Designing a nanobody against a SUKH-4 immunity protein

Target, the SUKH-4 immunity protein of Actinocatenispora thailandica: MFLANEGLPEQDLLVEYCDWQNVSSIDIGSNSFLSIGNAGDEILGIDTTTARVVAISRIDADIAYIASSVITFAALLEAFTRRYPFLPDKSGPDGFVHAADEFKSELQRIDASALSEDPGFWNDLLMDISIGDYCE

Starting nanobody, numbered sequentially along the chain: EVQLQASGGGLVQAGGSLRLSCAASRSTFSVNLTGWYRQAPGKQRELVASIVLPVLTYYPDSVKGRFAISRDNAENTVYLQMNSLKPEDTAVYYCNTINEDGEEFWGQGTQVTVSS

Predicted complex (target, then binder):
């Protein structure tokens, strides 16, 4: 299933996909990845031996876990898209923390490993949500 | 619980072709990834093809353009088409699959021998 070709929303805020005809590979140490787009300033990749979805730093090639599979990744992005913009449900700064906590619970239900890295892709996003950075 | 069986190996002259099959015991190529690996005597097992979803495929440079992986969901089978075979492709070939939980399943190997 191709995310862009299946009528799934494009994720302009978190990810940008390349055309699938332009998918390339990159090697980091003994591991190889399919480069399928960008996650912010990082490369959005798929590990060719585990099928994990990762973000790869363009600066130091550090690898951040995103999802256990492409299908799981699509579900995590759908959860973000459904909730954006993340608005407080009550006055004051605790409202953004509650919005982040609700999203955190859904992420864990979709992919128990999504929050395994801290700092990490989803944990950093949750921090940004909790301080109001995704309320627009 | 998935049993994989690789088949289709044999002896072939250099420049020839073979098609390997990896059959699953049940309809559970439900599936993050299916991969083909090979191992020559005294060497480490190496990846020669992966397929993630129907169109995301990977090949190392040593086989790119010569090998093609494909999947038939109706038959619960993944294929490796090997063309323009060289003596250095001689190895035992294995397939694996990785499910959505990250569990890895390996098949028994099939011998490919390419004579010069």
């Amino acid at each position: 299933m191709f995310l862009a070709n299946e009528g799934l929303p494009e994720q302009d805020l978190l990810v940008e996909y390349c055309d699938w005809q332009n998918v390339s590979s990159i090697d980091i140490g003994s591991n190889s990845f399919l480069s399928i787009g960008n996650a912010g300033d990082e490369i959005l990749g798929i590990d060719t031996t585990t099928a994990r979805v990762v973000a790869i730093s363009r600066i130091d090639a550090d690898i951040a876990y995103i999802a256990s599979s492409v299908i799981t990744f699509a579900a995590l992005l759908e959860a973000f898209t459904r909730r954006y913009p993340f608005l407080p449900d009550k006055s004051g700064p605790d409202g953004f923390v509650h919005a982040a906590d609700e999203f955190k619970s859904e992420l864990q239900r979709i992919d128990a490993s999504a929050l395994s890295e801290d700092p990490g892709f989803w944990n950093d996003l949750l921090m940004d949500i909790s301080i109001g950075d995704y309320c627009e | 619980e998935v049993q994989l069986q690789a088949s289709g190996g044999g002896l072939v002259q250099a420049g020839g072709s073979l098609r390997l099959s990896c059959a699953a015991s049940r309809s559970t190529f439900s599936v993050n990834l299916t991969g083909w690996y090979r191992q020559a005597p005294g060497k480490q097992r190496e990846l020669v093809a992966s397929i993630v979803l129907p169109v995301l495929t990977y090949y190392p440079d040593s086989v790119k353009g010569r090998f093609a992986i494909s999947r038939d969901n109706a038959e619960n089978t993944v294929y490796l088409q090997m063309n323009s075979l060289k003596p250095e492709d001689t190895a035992v070939y294995y397939c694996n699959t990785i499910n959505e939980d990250g569990e890895e399943f390996w098949g028994q190997g099939t011998q490919v021998t390419v004579s010069s």

All structures and outcomes here were computed, and none was measured in a laboratory.

Design 1. Asparagine 32 in CDR1 was changed to glutamate, and isoleucine 98 in CDR3 to valine. Asn32 had hydrogen-bonded to the target's Ser69, and Ile98 had rested against its Thr50. The design ranked better than the start and became the best so far. Glu32 lay against the target's Ser69 and Ile71 and hydrogen-bonded to the backbone of Val70 and Ile71, while Val98 only grazed Thr49 and Thr50. A carboxylate suits the exposed backbone NH groups at the start of a helix, which may explain the gain.

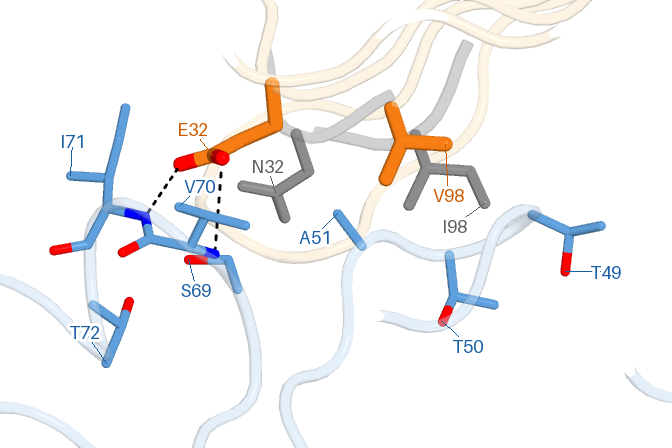
Asparagine 32 to glutamate and isoleucine 98 to valine near the target's Ser69, Ile71 and Thr50, with old side chains gray, new ones orange and target residues blue. In every panel, a dashed line is a polar contact in that particular model; the text goes by what most predictions agree on, which may be fewer bonds.

Design 2. Four CDR2 changes came together: serine 50 to tyrosine, valine 52 to phenylalanine, leucine 53 to histidine and leucine 56 to tryptophan. Ser50 had hydrogen-bonded to the backbone of the target's Thr48, Val52 had brushed Ile46 and Val70, Leu53 had touched Val70, and Leu56 had touched Val23. Predicted binding was greatly reduced, and the changes were dropped. The nanobody could not be placed reliably, perhaps because the rings crowded the interface.

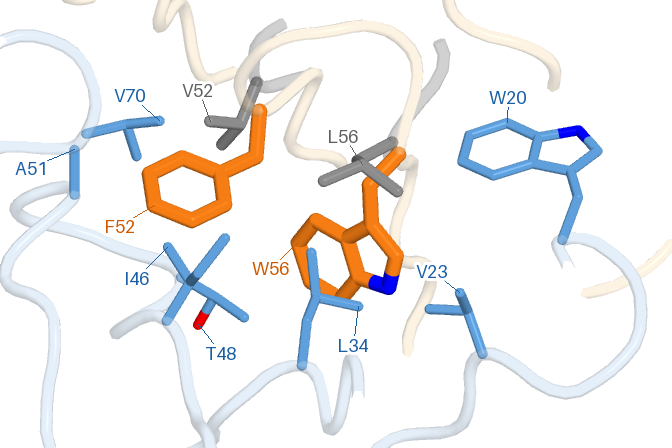
Leucine 56 to tryptophan and valine 52 to phenylalanine, overlaid on the earlier pose near the target's Val23, Ile46 and Val70.

Design 3. The changes were serine 30 to valine, leucine 33 to alanine, serine 50 to glycine and proline 54 to leucine. Ser30 and Pro54 had skimmed the target's Ile71 and Glu6, respectively. Leu33 had covered its Thr48, Thr49 and Ala51, and Ser50 had bonded to the Thr48 backbone. This design ranked far worse and was discarded. Its position was uncertain, but trimming residues 33 and 50 plausibly removed both packing and a hydrogen bond from one target loop.

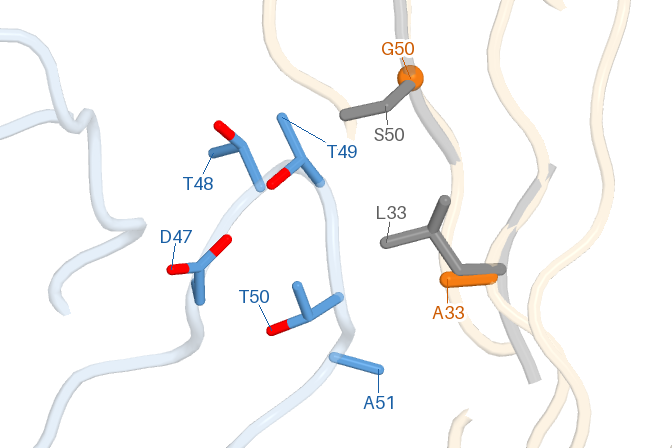
Leucine 33 to alanine and serine 50 to glycine, overlaid on the earlier pose beside the target's Thr48, Thr49 and Ala51.

Design 4. Glutamate 32 went to arginine, as did tyrosine 58 in CDR2. Glu32 had bonded to the target's Val70 and Ile71 backbone, while Tyr58 had lain across its Ser25, Ser32, Leu34 and Thr48, hydrogen-bonding to Ser32. The design was predicted to bind much worse and was set aside. No dependable complex emerged. Arginine cannot accept hydrogen bonds as glutamate does, and it may have replaced the aromatic ring poorly.

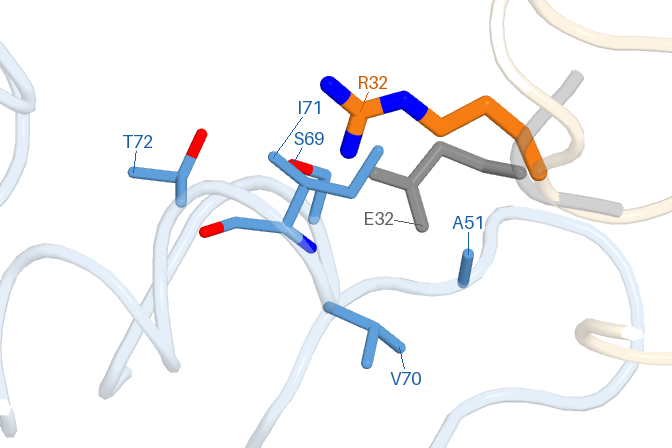
Glutamate 32 to arginine, overlaid on the earlier pose near the target's Ser69, Val70 and Ile71.

Design 5. Valine 52, lightly touching the target's Ile46 and Val70, was changed to asparagine, and leucine 53, against Val70, to isoleucine. The pair ranked far below the best design so far and was not kept. The binding geometry was unresolved. A polar amide may have suited this hydrophobic patch badly, or isoleucine's branching close to the backbone may have disturbed the loop.

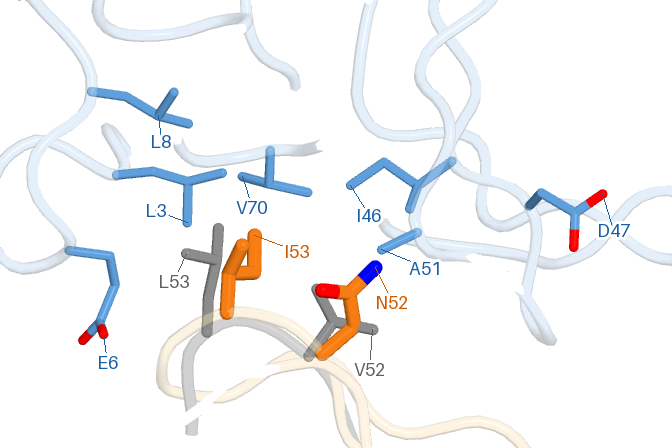
Leucine 53 to isoleucine and valine 52 to asparagine, overlaid on the earlier pose near the target's Ile46 and Val70.

Design 6. This design changed glutamate 32 to arginine, leucine 33 to valine, serine 50 to tyrosine and leucine 56 to tyrosine. The old residues had met the target at the Val70 and Ile71 backbone, the Thr48 loop (both 33 and 50) and Val23. Predicted binding fell sharply, so Design 1 remained the best so far. With no trustworthy placement, the cause was unclear, although Arg32 and Tyr50 had each appeared in an earlier poorly ranked design.

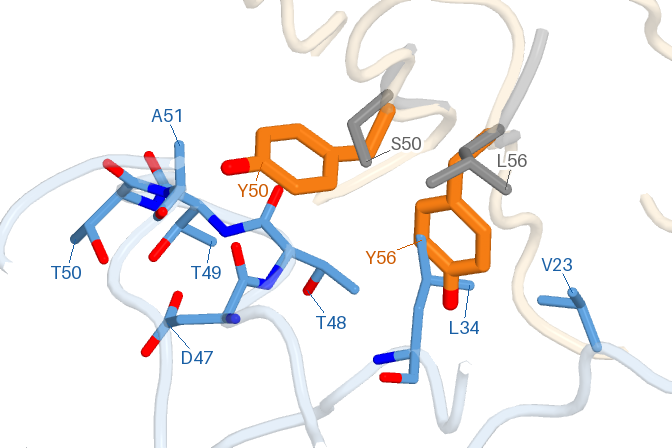
Leucine 56 to tyrosine and serine 50 to tyrosine, overlaid on the earlier pose near the target's Val23 and Thr48.

Design 7. In CDR2, proline 54 was changed to lysine and valine 55 to serine. Pro54 had grazed the target's Glu6, and Val55 had leaned against it. Predicted binding improved, and both changes were carried forward. Lys54 hydrogen-bonded to the backbone of the target's Asn5 and lay against Glu6. Both new residues bonded to Glu6 through their backbones, and the Ser55 side chain added its own bond, though Tyr58 lost touch with the target's Leu34. Replacing proline frees a backbone NH, so the loop probably gained from offering donors to an acidic residue.

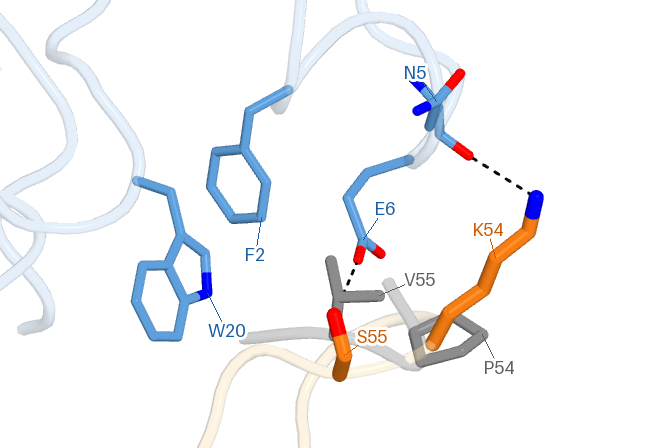
Valine 55 to serine and proline 54 to lysine beside the target's Asn5 and Glu6.

Design 8. Serine 55, hydrogen-bonded to the target's Glu6, became proline, and valine 98, at the fringe of its Thr49 and Thr50, became tryptophan. The design ranked far worse and was abandoned. It could not be positioned with confidence. Proline has neither a backbone NH nor a hydroxyl to offer Glu6, and tryptophan may have been too large for its site.

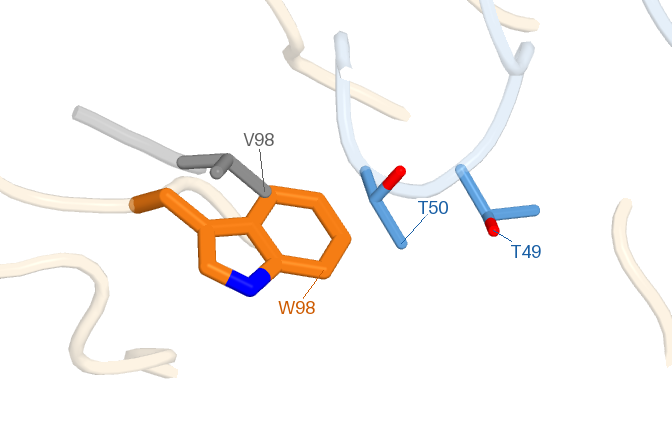
Valine 98 to tryptophan, overlaid on the earlier pose near the target's Thr49 and Thr50.

Design 9. The changes were leucine 53 to lysine and tyrosine 58 to asparagine. Leu53 had touched the target's Glu6 and Val70, and Tyr58 had spanned its Ser25, Ser32 and Thr48. Much weaker binding was predicted, and neither change was retained. No reliable structure resulted. Any attraction between lysine and Glu6 may have been outweighed by the loss of a hydrophobic side chain and a broad ring.

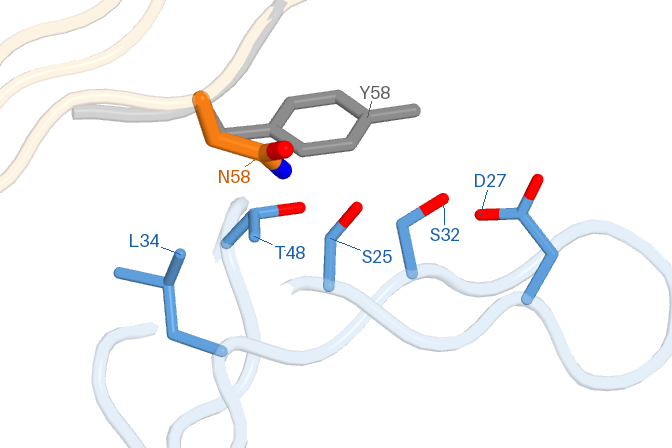
Tyrosine 58 to asparagine, overlaid on the earlier pose near the target's Ser25, Ser32 and Thr48.

Design 10. Serine 50, bonded to the target's Thr48 backbone, was changed to leucine, and valine 98, brushing its Thr49 and Thr50, to serine. This design ranked far worse and was dropped. Leu50 touched the target's Leu34 and Thr48 but made no hydrogen bond, while Ser98 bonded to the Thr49 backbone and touched Thr50. Tyr58 regained the target's Leu34 but lost its bond to Ser32. Leu33 slipped off the target's Thr49, and Val52 off its Ile46. The bulkier residue 50 may have displaced its neighbors.

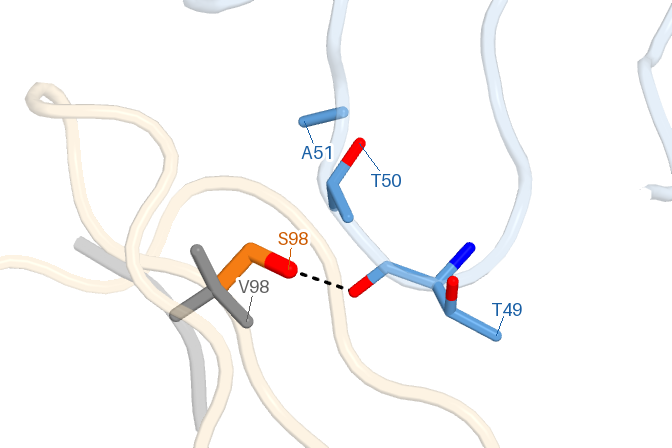
Valine 98 to serine beside the target's Thr49, Thr50 and Ala51.

Design 11. This design combined leucine 53 to isoleucine, leucine 56 to glutamate, threonine 57 to isoleucine and glutamate 100 to threonine. Leu53 had touched the target's Glu6 and Val70, Leu56 now lay on its Phe2 and Leu3, Thr57 skimmed Leu34, and the Glu100 backbone bonded to Ser69. Predicted binding was greatly reduced, leaving Design 7 in place. The arrangement was uncertain, but a charge at position 56 would likely suit its hydrophobic neighbors poorly.

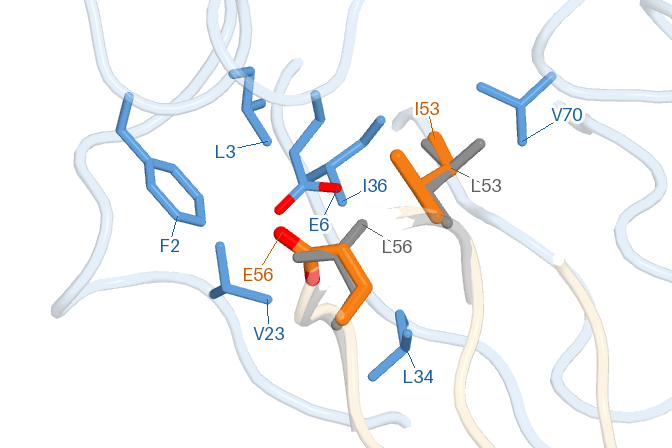
Leucine 53 to isoleucine and leucine 56 to glutamate, overlaid on the earlier pose near the target's Phe2, Leu3, Glu6 and Val70.

Design 12. Valine 52 was changed to isoleucine, and leucine 53, tyrosine 58 and aspartate 101 each to phenylalanine. Val52 had touched the target's Ile46, Leu53 its Glu6 and Val70, and Tyr58 its Ser25, Ser32 and Thr48. Asp101 had no lasting contact. The design ranked better and became the best so far. Ile52 stayed on the target's Ile46, Phe53 additionally reached Leu8 and Ile71, and Phe58 recovered Leu34 while giving up the Ser32 hydrogen bond. Phe101 made no steady contact. Leu33 shifted from the target's Thr48 to Thr50, framework Leu47 gained Thr49, and Lys54 lost its backbone bond to Glu6. Fuller hydrophobic packing probably helped, though no single change could be credited.

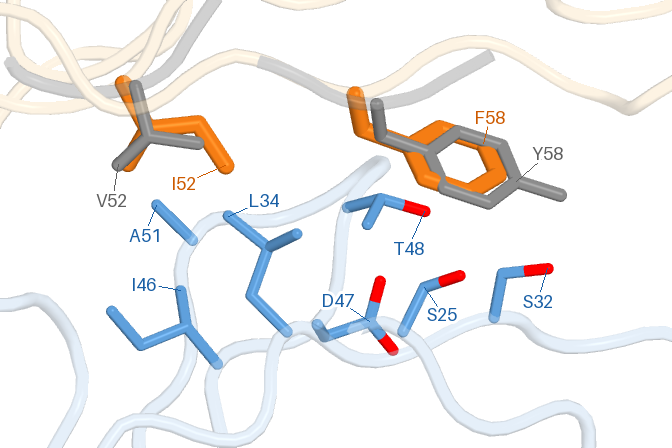
Tyrosine 58 to phenylalanine and valine 52 to isoleucine near the target's Ser32, Leu34, Ile46 and Thr48.

Design 13. Leucine 33, against the target's Thr49, Thr50 and Ala51, went to phenylalanine, and serine 55, bonded to its Glu6, went to aspartate. The design was predicted to bind far worse and was discarded. It yielded no dependable complex. Aspartate would be expected to repel Glu6, and the ring may have crowded the threonine loop.

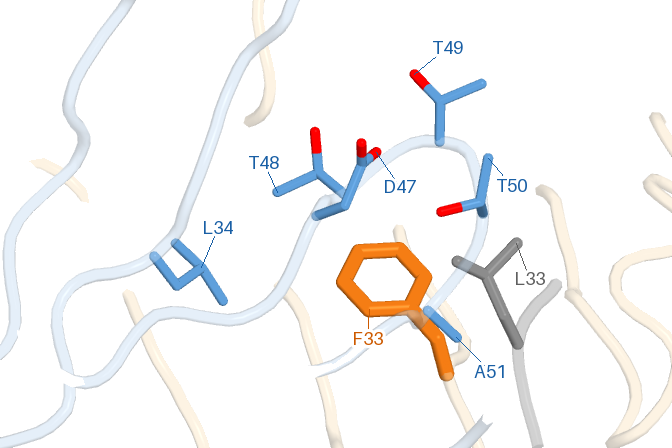
Leucine 33 to phenylalanine beside the target's Thr49, Thr50 and Ala51.

Design 14. Isoleucine 52 was changed to leucine and phenylalanine 53 to tryptophan. Ile52 had touched the target's Ile46, and Phe53 had sat among its Glu6, Leu8, Val70 and Ile71. The design ranked worse and was not kept. Leu52 still met the target's Ile46, while Trp53 gained Gly7 and Trp20 but lost Ile71. Leu33 moved from the target's Thr50 back to Thr48, and Leu56 reached its Leu34. The larger ring may have fitted less well, but the contacts did not clearly explain the decline.

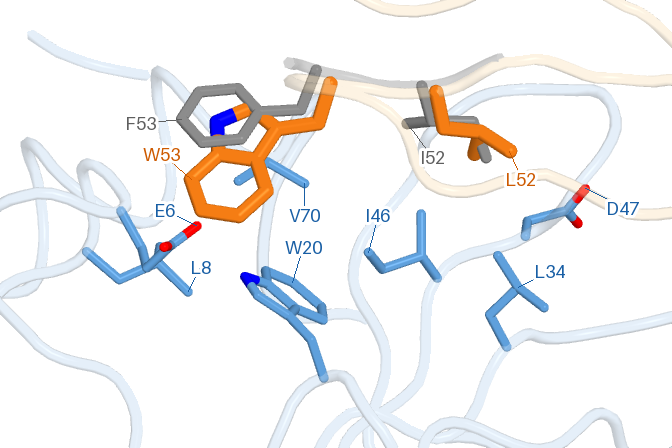
Phenylalanine 53 to tryptophan and isoleucine 52 to leucine near the target's Leu8, Trp20, Ile46 and Val70.

Design 15. The changes were leucine 33 to phenylalanine, isoleucine 52 to valine, threonine 57 to isoleucine and phenylalanine 101 to isoleucine. Leu33 had covered the target's Thr49 to Ala51, Ile52 had touched Ile46, Thr57 had grazed Leu34, and Phe101 had no steady partner. Predicted binding dropped steeply, and the changes were rejected. The nanobody's position was unreliable. Since Val52 had been tolerated earlier, Phe33 or Ile57 seemed likelier causes, each having featured in another large decline.

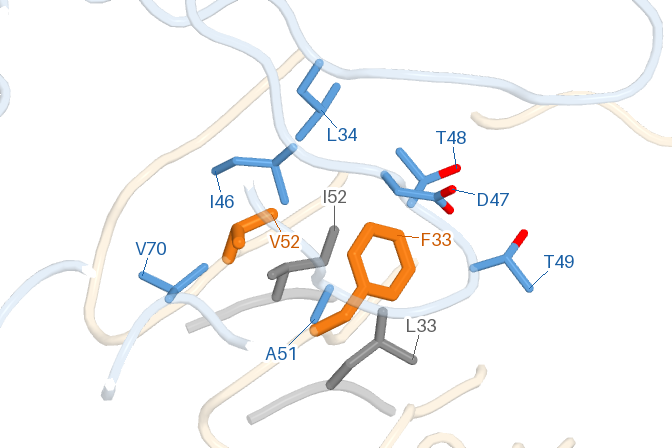
Isoleucine 52 to valine and leucine 33 to phenylalanine near the target's Ile46, Thr49 and Ala51.

Design 16. Four positions returned to their starting residues: glutamate 32 to asparagine, phenylalanine 53 to leucine, lysine 54 to proline and phenylalanine 58 to tyrosine. Glu32 had bonded to the target's Val70 and Ile71 backbone, Phe53 had filled the patch around Leu8 and Val70, Lys54 had touched Glu6, and Phe58 had covered the Leu34 surface. The design ranked worse and was set aside. Asn32 touched only the target's Ser69, Leu53 only Ile71, and Pro54 nothing steadily, while Leu47 lost Thr49. Tyr58 restored the hydrogen bond to the target's Ser32, which apparently could not offset these losses.

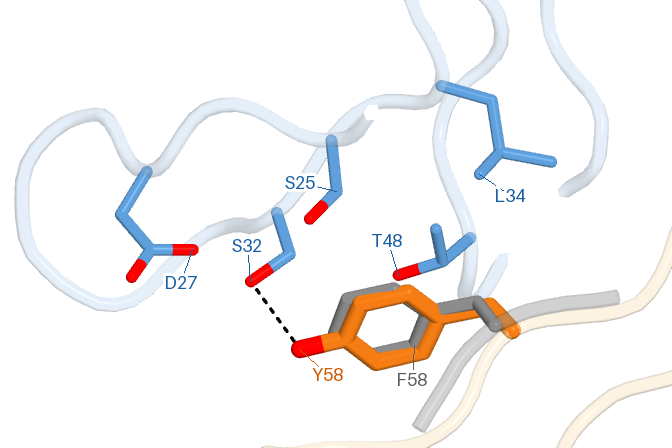
Phenylalanine 58 to tyrosine near the target's Ser25, Ser32, Leu34 and Thr48.

Design 17. Leucine 33, serine 50 and phenylalanine 58 were each changed to tyrosine, and valine 98 to methionine. All had bordered the target's Thr48 to Ala51 stretch, with Ser50 bonded to its backbone and Val98 only lightly in contact. Far weaker binding was predicted, and the changes were dropped. No convincing placement was found. Tyr58 had been tolerated before, so crowding at positions 33, 50 or 98 was the likelier explanation.

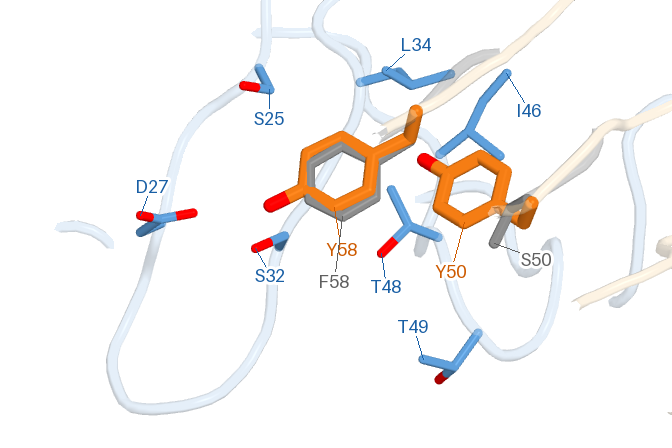
Phenylalanine 58 to tyrosine and serine 50 to tyrosine, overlaid on the earlier pose near the target's Ser32, Leu34 and Thr48.

Design 12, which carried the changes of Designs 1 and 7, was the best overall. It ranked far better than the start and had a confidently predicted interface.

Its sequence was: EVQLQASGGGLVQAGGSLRLSCAASRSTFSVELTGWYRQAPGKQRELVASIIFKSLTFYPDSVKGRFAISRDNAENTVYLQMNSLKPEDTAVYYCNTVNEFGEEFWGQGTQVTVSS

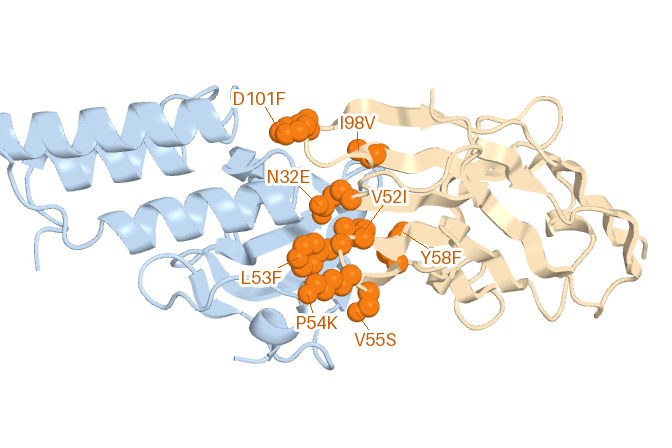
The whole final complex, with the target pale blue, the nanobody pale orange and side chains that differ from the start as orange spheres.

Against this target, the predictions favor an interface carried by CDR1 and CDR2. They favor glutamate at nanobody position 32, accepting hydrogen bonds from the target's Val70 and Ile71 backbone, and lysine 54 with serine 55 beside its Glu6. Hydrophobic packing is best supplied by isoleucine 52 on the target's Ile46, phenylalanine 53 among its Leu8, Val70 and Ile71, and phenylalanine 58 over its Leu34 surface, where tyrosine is also tolerated. At the target's Thr48 loop, they favor keeping leucine 33 and the small, hydrogen-bonding serine 50, since every design replacing either ranked far worse. Leu47 and the Glu100 backbone give further support.

The predictions disfavor arginine at 32, proline or an acid at 55, non-aromatic polar residues at 58, and large side chains at 50 or 98. They also disfavor replacing leucine 56 with a ring or an acid, or putting isoleucine or a polar residue at 53. Because changes were always made in groups, these preferences are inferences from combinations.